Researcher: The target is ribosome association toxin RatA from Desulfuromonas sp.: MYRLERNLTLDIDPIVLWDFIATPRNLDQITPPNLGFKILSNVPDEMYDGLQIRYEISIPLFGRHEWLTEISEIIPGESFVDMQIEGPYRHWRHYHQLLPVGNNASCMIDRIDYQVPFGIFGSATHALVIKKQLDEIFNYREEALLDIFGLNKET

The starting design is an 87-residue minibinder: MSEAEMHRRFALGLVAIFADLAIDYARKVGDREAERVARRLKEAARRGAPNEEVRRILEELERLIEAMEDPPREHIKAIREFKRALQ

A model of the two together, with the target as the first chain:
Amino acid sequence: MYRLERNLTLDIDPIVLWDFIATPRNLDQITPPNLGFKILSNVPDEMYDGLQIRYEISIPLFGRHEWLTEISEIIPGESFVDMQIEGPYRHWRHYHQLLPVGNNASCMIDRIDYQVPFGIFGSATHALVIKKQLDEIFNYREEALLDIFGLNKET
Amino acid sequence: MSEAEMHRRFALGLVAIFADLAIDYARKVGDREAERVARRLKEAARRGAPNEEVRRILEELERLIEAMEDPPREHIKAIREFKRALQ
């Protein structure tokens, strides 16, 4: 069992950031374009406990695959869980949390607990390949959020 | 797609990405033979070659990396993990 944790502080109202990340249709805007992310199921404007989202994604690790995930444990404006039901990992649980910072900023926490599909797939492959690939996905996600909200420091 | 085929595609995807890392390392140290074998590994993985073919290329690459002046231990460990996953 591995854990990836990312923390990002954004100068954006936590209510606005929550509305963005809790709207399933917005996921493609923060997913690297080379992965070809496409939601295949009908999704509401607002997520709810038990919402299942089916999507297609072309990950270098898996090629083109369909994933089924389920949203659960929603605390509105604060946190939710996105859990793999069907997909390439043996286990995948993504905890999302927003914490307000002062009057108009947010700390976004992404904590992923995951297990790769091979039981004997060892730490060297994880360190060299899997973790690096996940880090690159979340690097893009964080830059995309900065761009979407006009918070990019490269002006 | 079956669970077994999904696991195989996962393993081959990891091999292809590792092959890129091995190509970069072989270029850095100037080992043309290791670079050539790593490119063969990438092509075989992307093509979805039979496990036995991929394992044979992994064995060849392992020997070349082990023969280097300062072998990268993590690369050797990863190759051994891939061979086990593709049995």
């Amino acid at each position: 069992m591995y854990r990836l944790e990312r923390n990002l502080t954004l100068d954006i109202d936590p209510i606005v950031l929550w509305d963005f990340i809790a709207t399933p249709r917005n996921l493609d805007q923060i997913t690297p374009p080379n992965l070809g992310f496409k939601i295949l199921s009908n999704v509401p404007d607002e997520m709810y406990d038990g919402l299942q989202i089916r999507y297609e994604i072309s990950i270098p690790l898996f090629g083109r695959h369909e994933w089924l995930t389920e949203i659960s444990e929603i605390i509105p404006g604060e946190s939710f869980v996105d859990m793999q039901i069907e997909g390439p990992y043996r286990h995948w649980r993504h905890y999302h949390q927003l914490l307000p910072v002062g009057n108009n900023a947010s700390c976004m926490i992404d904590r992923i607990d995951y297990q790769v599909p091979f039981g004997i797939f060892g730490s060297a492959t994880h360190a060299l390949v899997i973790k690096k690939q996940l880090d690159e996905i979340f690097n893009y996600r964080e830059e995309a959020l900065l761009d979407i909200f006009g918070l990019n420091k490269e002006t | 797609m079956s669970e077994a085929e999904m696991h195989r595609r996962f393993a081959l995807g990891l091999v292809a990405i590792f092959a890129d890392l091995a190509i970069d390392y072989a270029r850095k140290v100037g080992d043309r033979e290791a670079e050539r074998v790593a490119r063969r590994l990438k092509e075989a993985a992307r093509r979805g070659a039979p496990n036995e073919e991929v394992r044979r290329i992994l064995e060849e690459l392992e020997r070349l990396i082990e023969a280097m002046e300062d072998p990268p231990r993590e690369h050797i460990k990863a190759i051994r993990e891939f061979k086990r996953a593709l049995q």

What is the site like?

Modeller: It is largely hydrophobic, made of target P60, L61 and F62, a loop carrying F118 and F121, and a helical stretch from S123 to Q133. All structures and outcomes here are computed predictions, not laboratory measurements. Each candidate is compared with the parent, meaning the best design so far.

Researcher: What does M1S do, at the binder's N-terminus?

Modeller: The starting design has no reliable placement on the target, so M1 has no contacts to assign. The candidate ranks about the same. It is still unplaced, and the parent stays.

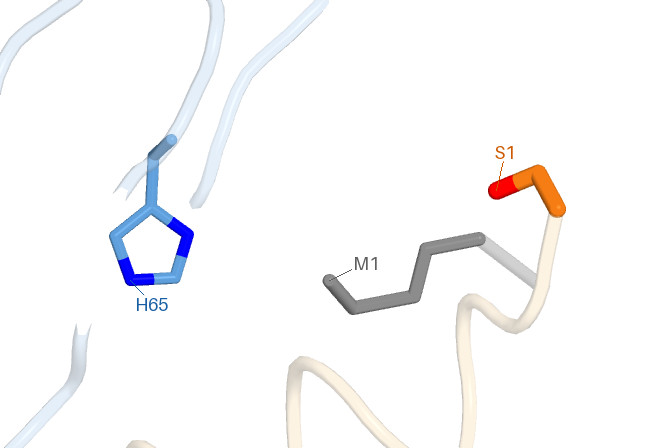
M1S near target H65, with the old side chain gray, the new one orange and the target residue blue. These views use one predicted model apiece and draw its polar contacts as dashes; only those that persist from model to model count as bonds in the text.

Researcher: And E81S, in binder helix 4?

Modeller: E81's partners are likewise unknown. The swap is expected to hurt. It removes a negative charge, but with neither design docked convincingly, contacts cannot explain the loss.

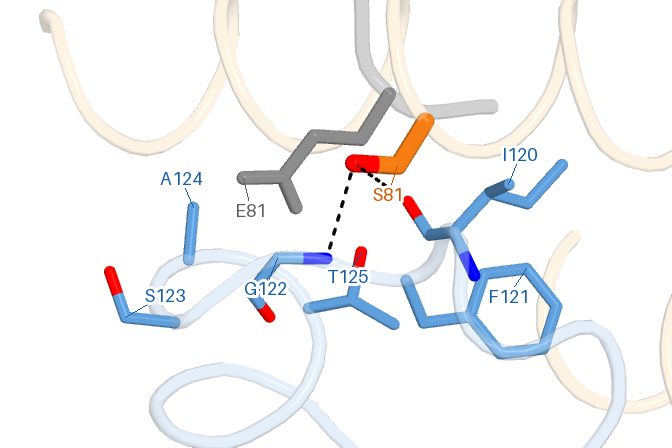
E81S beside target residues I120 to T125.

Researcher: What about K77E, a turn earlier?

Modeller: K77 has no dependable contacts in this parent. Reversing its charge leaves the ranking essentially unchanged and the placement unresolved, so lysine stays.

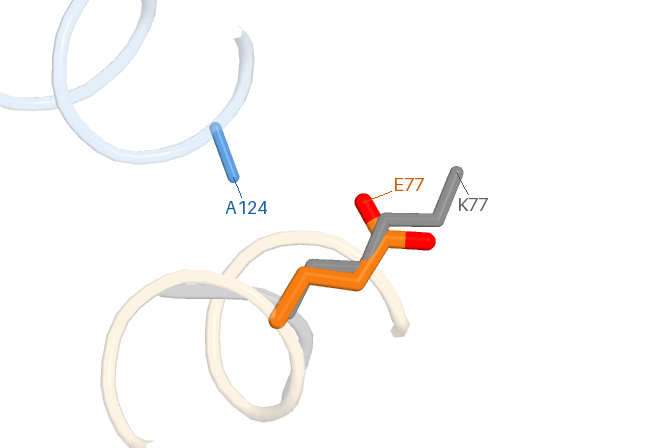
K77E with target A124.

Researcher: How does E81R fare?

Modeller: This reverses the charge of the unplaced glutamate, and it ranks worse. No clear pose emerges, though losses with both serine and arginine suggest the acidic group matters.

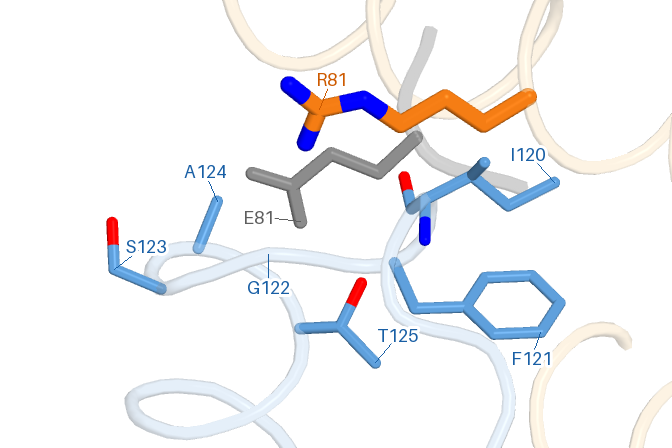
E81R with target residues I120 to T125.

Researcher: And E74S, also in helix 4?

Modeller: Nothing firm can be said about what E74 touches. The predicted effect is neutral, the docking remains uncertain, and the swap is left behind.

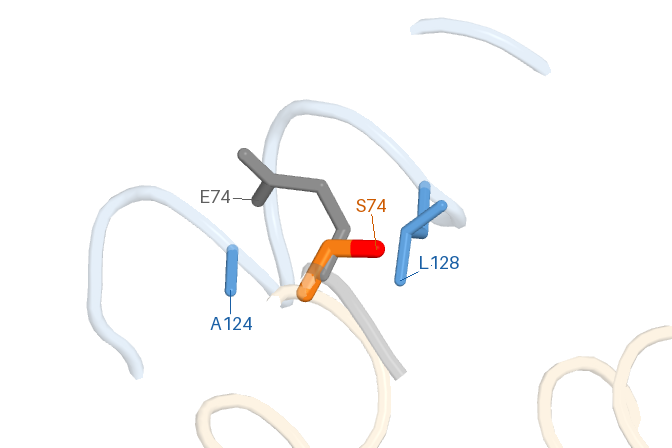
E74S near target A124 and L128.

Researcher: What happens with F82L?

Modeller: F82 is another helix 4 residue without defined partners. The swap is a predicted gain and becomes the parent. The binder now has a credible pose, with L82 against target T125. The smaller hydrophobic side chain may let the helix settle against the target.

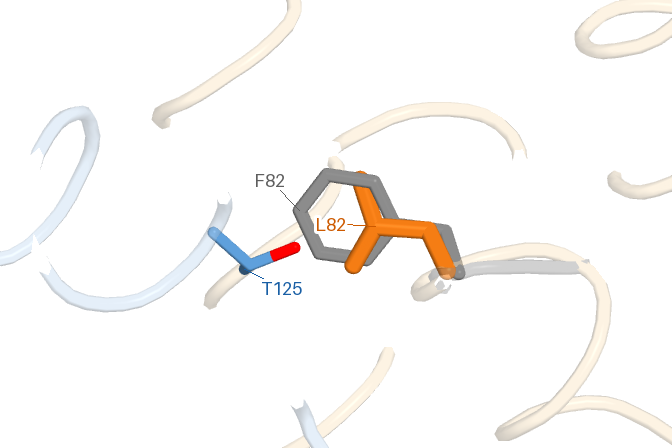
F82L with target T125, the old binder laid onto the new pose.

Researcher: In binder helix 1, what does L14P do?

Modeller: L14 nestles among target L61, F121, T125 and V129. Proline ranks worse, and the pose becomes uncertain again. It probably both reduces the hydrophobic packing and distorts the helix, since it lacks the backbone NH needed for helical hydrogen bonding.

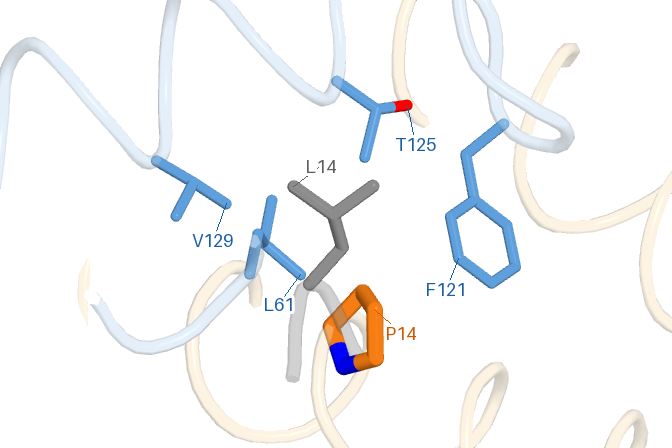
L14P among target L61, F121, T125 and V129.

Researcher: And I17H, a turn along?

Modeller: I17 contacts target L61, V129, K132 and Q133. Histidine is expected to help and is carried forward. Of those partners it retains only L61 and V129. Elsewhere, binder E3 meets target F118 and binder K77 hydrogen-bonds to target S123, while binder F10 leaves target L61. The benefit may come from this wider adjustment.

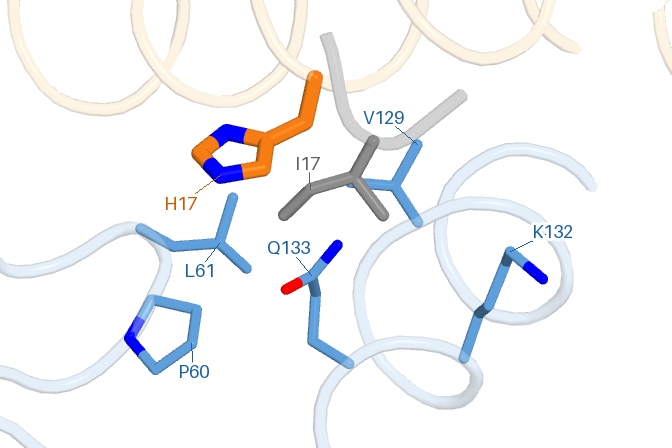
I17H with target P60, L61, V129, K132 and Q133.

Researcher: What about L21F, further down helix 1?

Modeller: L21 rests against target L128 and K132. The swap brings a predicted loss. Phenylalanine keeps both and adds target V129, binder F10 regains target L61, and binder H17 trades V129 for packing and a hydrogen bond with target Q133. The added contacts don't explain the loss, though the ring may be too bulky here.

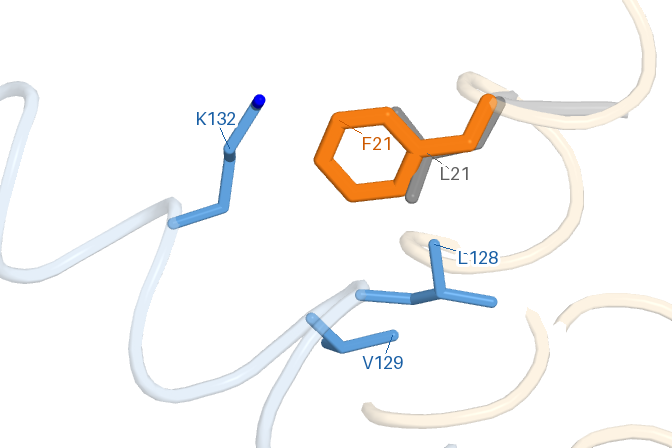
L21F beside target L128, V129 and K132.

Researcher: How does K77Y compare?

Modeller: In this parent, K77 hydrogen-bonds to target S123 and lies against A124. Tyrosine ranks far worse, leaving no trustworthy pose. A rigid ring probably cannot reproduce lysine's flexible reach. K77E may have been harmless because that earlier parent had no settled interface to lose.

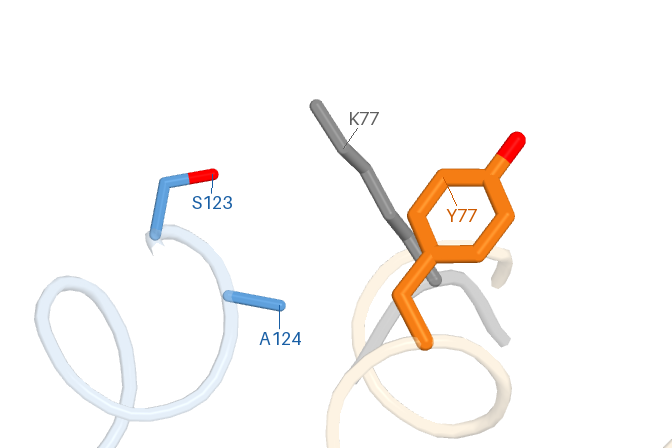
K77Y with target S123 and A124.

Researcher: And L21T?

Modeller: The parent's leucine still contacts target L128 and K132. Threonine ranks better and is kept. It hydrogen-bonds to target K132, and binder H7 reaches target F121. Binder H17 leaves target V129 and hydrogen-bonds to Q133 and the backbone of P60. Set beside phenylalanine, this suggests position 21 suits something small and polar.

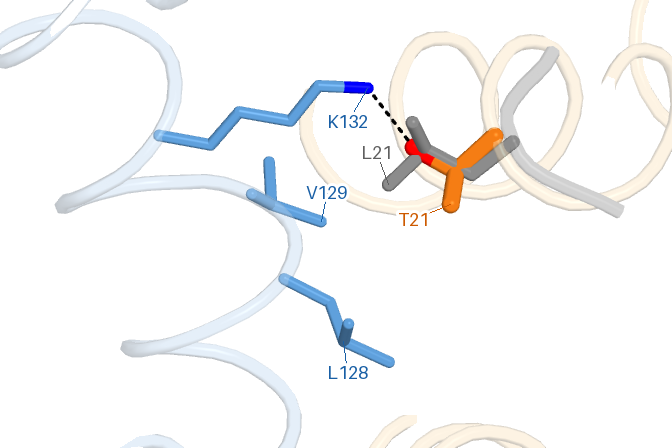
L21T beside target L128, V129 and K132.

Researcher: What does E81K do?

Modeller: E81 now lies against target G122 and A124, hydrogen-bonding to the backbone of S123, A124 and T125 and to the T125 side chain. Lysine causes a large predicted loss, and the binder can no longer be placed reliably. Glutamate appears to cap the start of the target helix, where exposed backbone NH groups favor a negative acceptor. Lysine cannot do that, and the idea also fits the serine and arginine results.

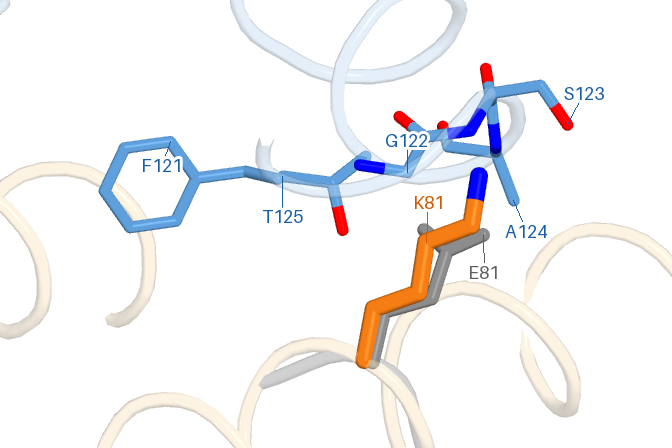
E81K with target residues F121 to T125, the variant laid onto the earlier design's pose.

Researcher: What about G13A, in helix 1?

Modeller: G13 has no consistent contact with the target. Alanine is expected to help, and it joins the parent. Its methyl group only grazes target L61, so the gain may owe something to alanine's stronger preference for helices.

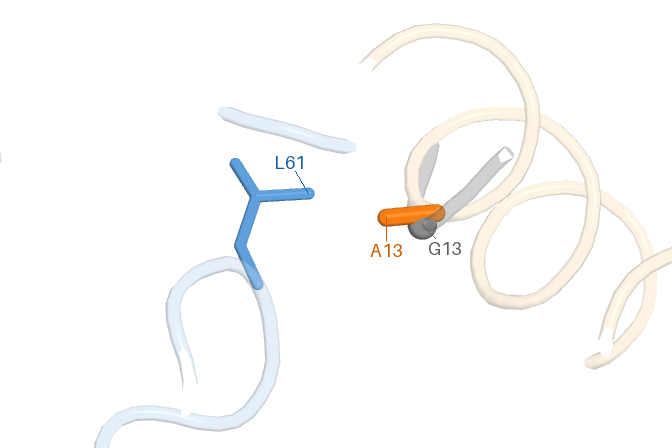
G13A near target L61.

Researcher: And D31N, in a binder loop?

Modeller: D31 makes no lasting contact with the target. The candidate ranks roughly level with the parent and is not adopted. Asparagine is also off the interface, probably why the charge matters little.

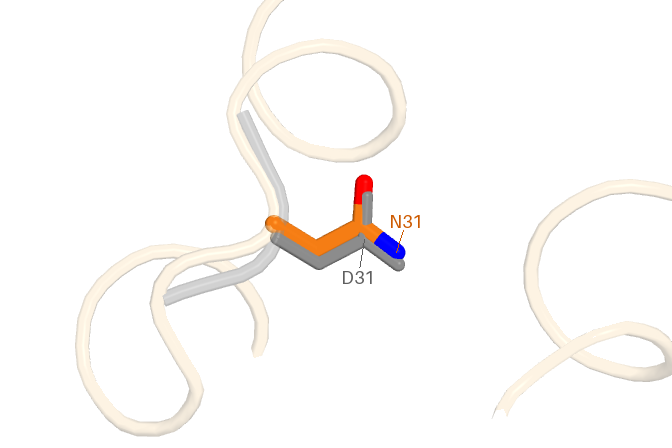
D31N, with no target residue close enough to draw.

Researcher: How does H17G fare?

Modeller: H17 touches target P60, L61 and Q133, with hydrogen bonds to Q133 and the P60 backbone. Glycine gives a predicted gain and makes the new parent. It merely brushes target V129 and Q133, and binder T21 loses its hydrogen bond to target K132. Those lost contacts don't explain the gain. Since glycine outranks histidine, which outranked isoleucine, the position may benefit from less bulk near the backbone.

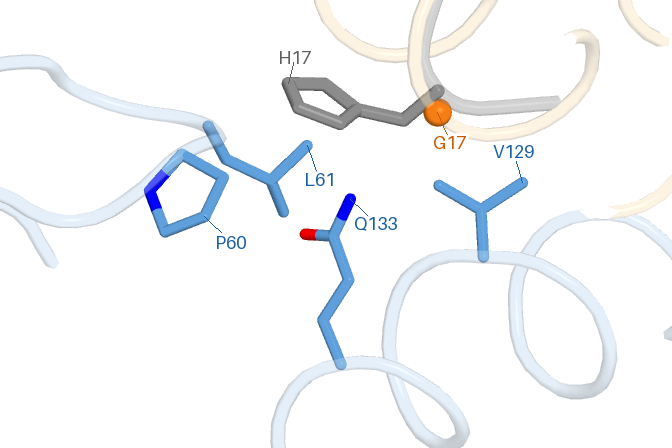
H17G with target P60, L61, V129 and Q133.

Researcher: What happens with L14Y?

Modeller: L14 now sits among target L61, F121, T125 and I130. Tyrosine is expected to hurt badly. The binder shifts, and Y14 meets target F62, H65, P88, P117 and F121, hydrogen-bonding to the P88 backbone. Binder H7 loses target F118 and F121, and binder F10 loses target L61. The larger, hydroxyl-bearing ring probably doesn't fit leucine's pocket.

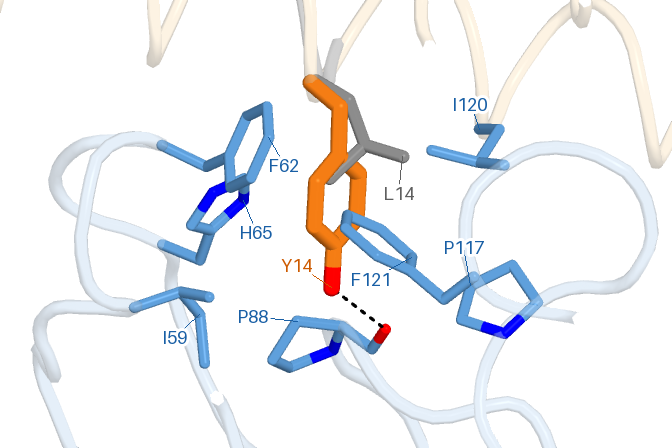
L14Y with target F62, H65, P88, P117 and F121, the old binder laid onto the new pose.

Researcher: And H75F, in helix 4?

Modeller: H75 leans on target L128. There is no appreciable predicted change, so histidine stays. Phenylalanine touches the same leucine, suggesting either ring can serve.

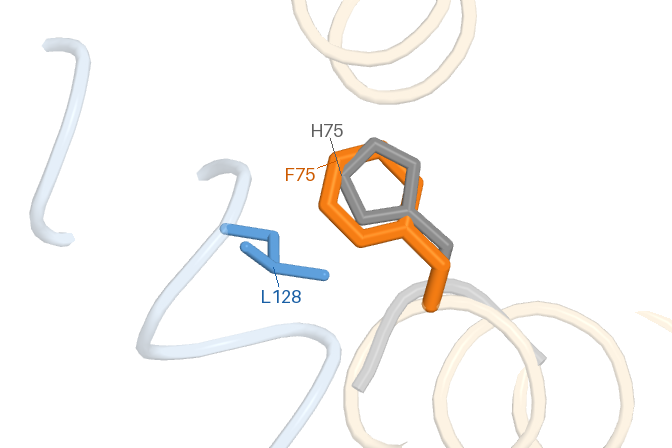
H75F beside target L128.

Researcher: What does E81R do in the current parent?

Modeller: E81 still touches target G122 and A124 and holds its hydrogen bonds along S123 to T125. Arginine ranks far worse. It instead contacts target F121 and hydrogen-bonds to the I120 backbone. Binder L14 gains target V129, but binder K77 loses its bond to target S123. The new contacts apparently cannot replace the helix cap.

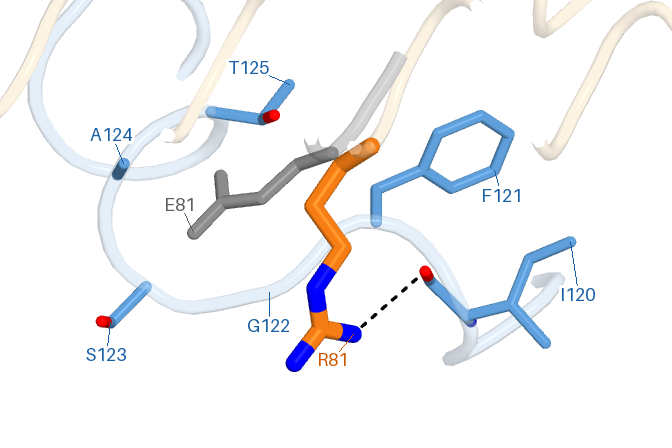
E81R alongside target residues I120 to T125.

Researcher: Which design is best overall?

Modeller: The one carrying G13A, I17G (by way of histidine), L21T and F82L. It ranks far better than the start and has a confidently predicted interface.

Its sequence is: MSEAEMHRRFALALVAGFADTAIDYARKVGDREAERVARRLKEAARRGAPNEEVRRILEELERLIEAMEDPPREHIKAIRELKRALQ

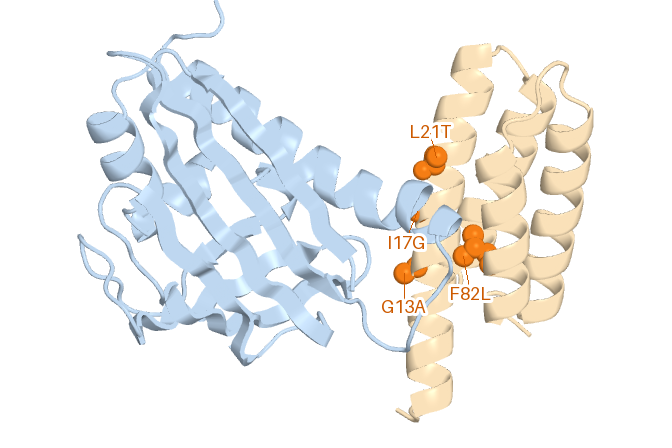
The whole final complex, with the target pale blue, the binder pale orange and the side chains that differ from the start as orange spheres.

Researcher: What does this target want from a binder?

Modeller: The predictions favor hydrophobic packing from helix 1 and an acidic anchor from helix 4. In helix 1, leucine at 14 fits among target L61, F121, T125 and I130. Binder F10 covers target L61, F62, V116 to F118, and F121, binder M6 and H7 flank target F118, binder F18 meets target L128, and binder D24 forms a salt bridge with target K132, though no swap tests these supporting residues.

Small side chains are favored nearby: alanine at 13, glycine at 17 and threonine at 21, which in the final model hydrogen-bonds to the backbone of target L128. In helix 4, the preference is for glutamate at 81 to cap the target helix, lysine at 77 to reach target S123, and leucine over phenylalanine at 82, although L82 is not among the final contacts.

The predictions argue against serine or a positive charge at 81, proline or tyrosine at 14, and aromatic rings at 21 or 77. They also caution against adding contacts for their own sake, since phenylalanine at 21 touches more and ranks worse, while glycine at 17 touches less and ranks better.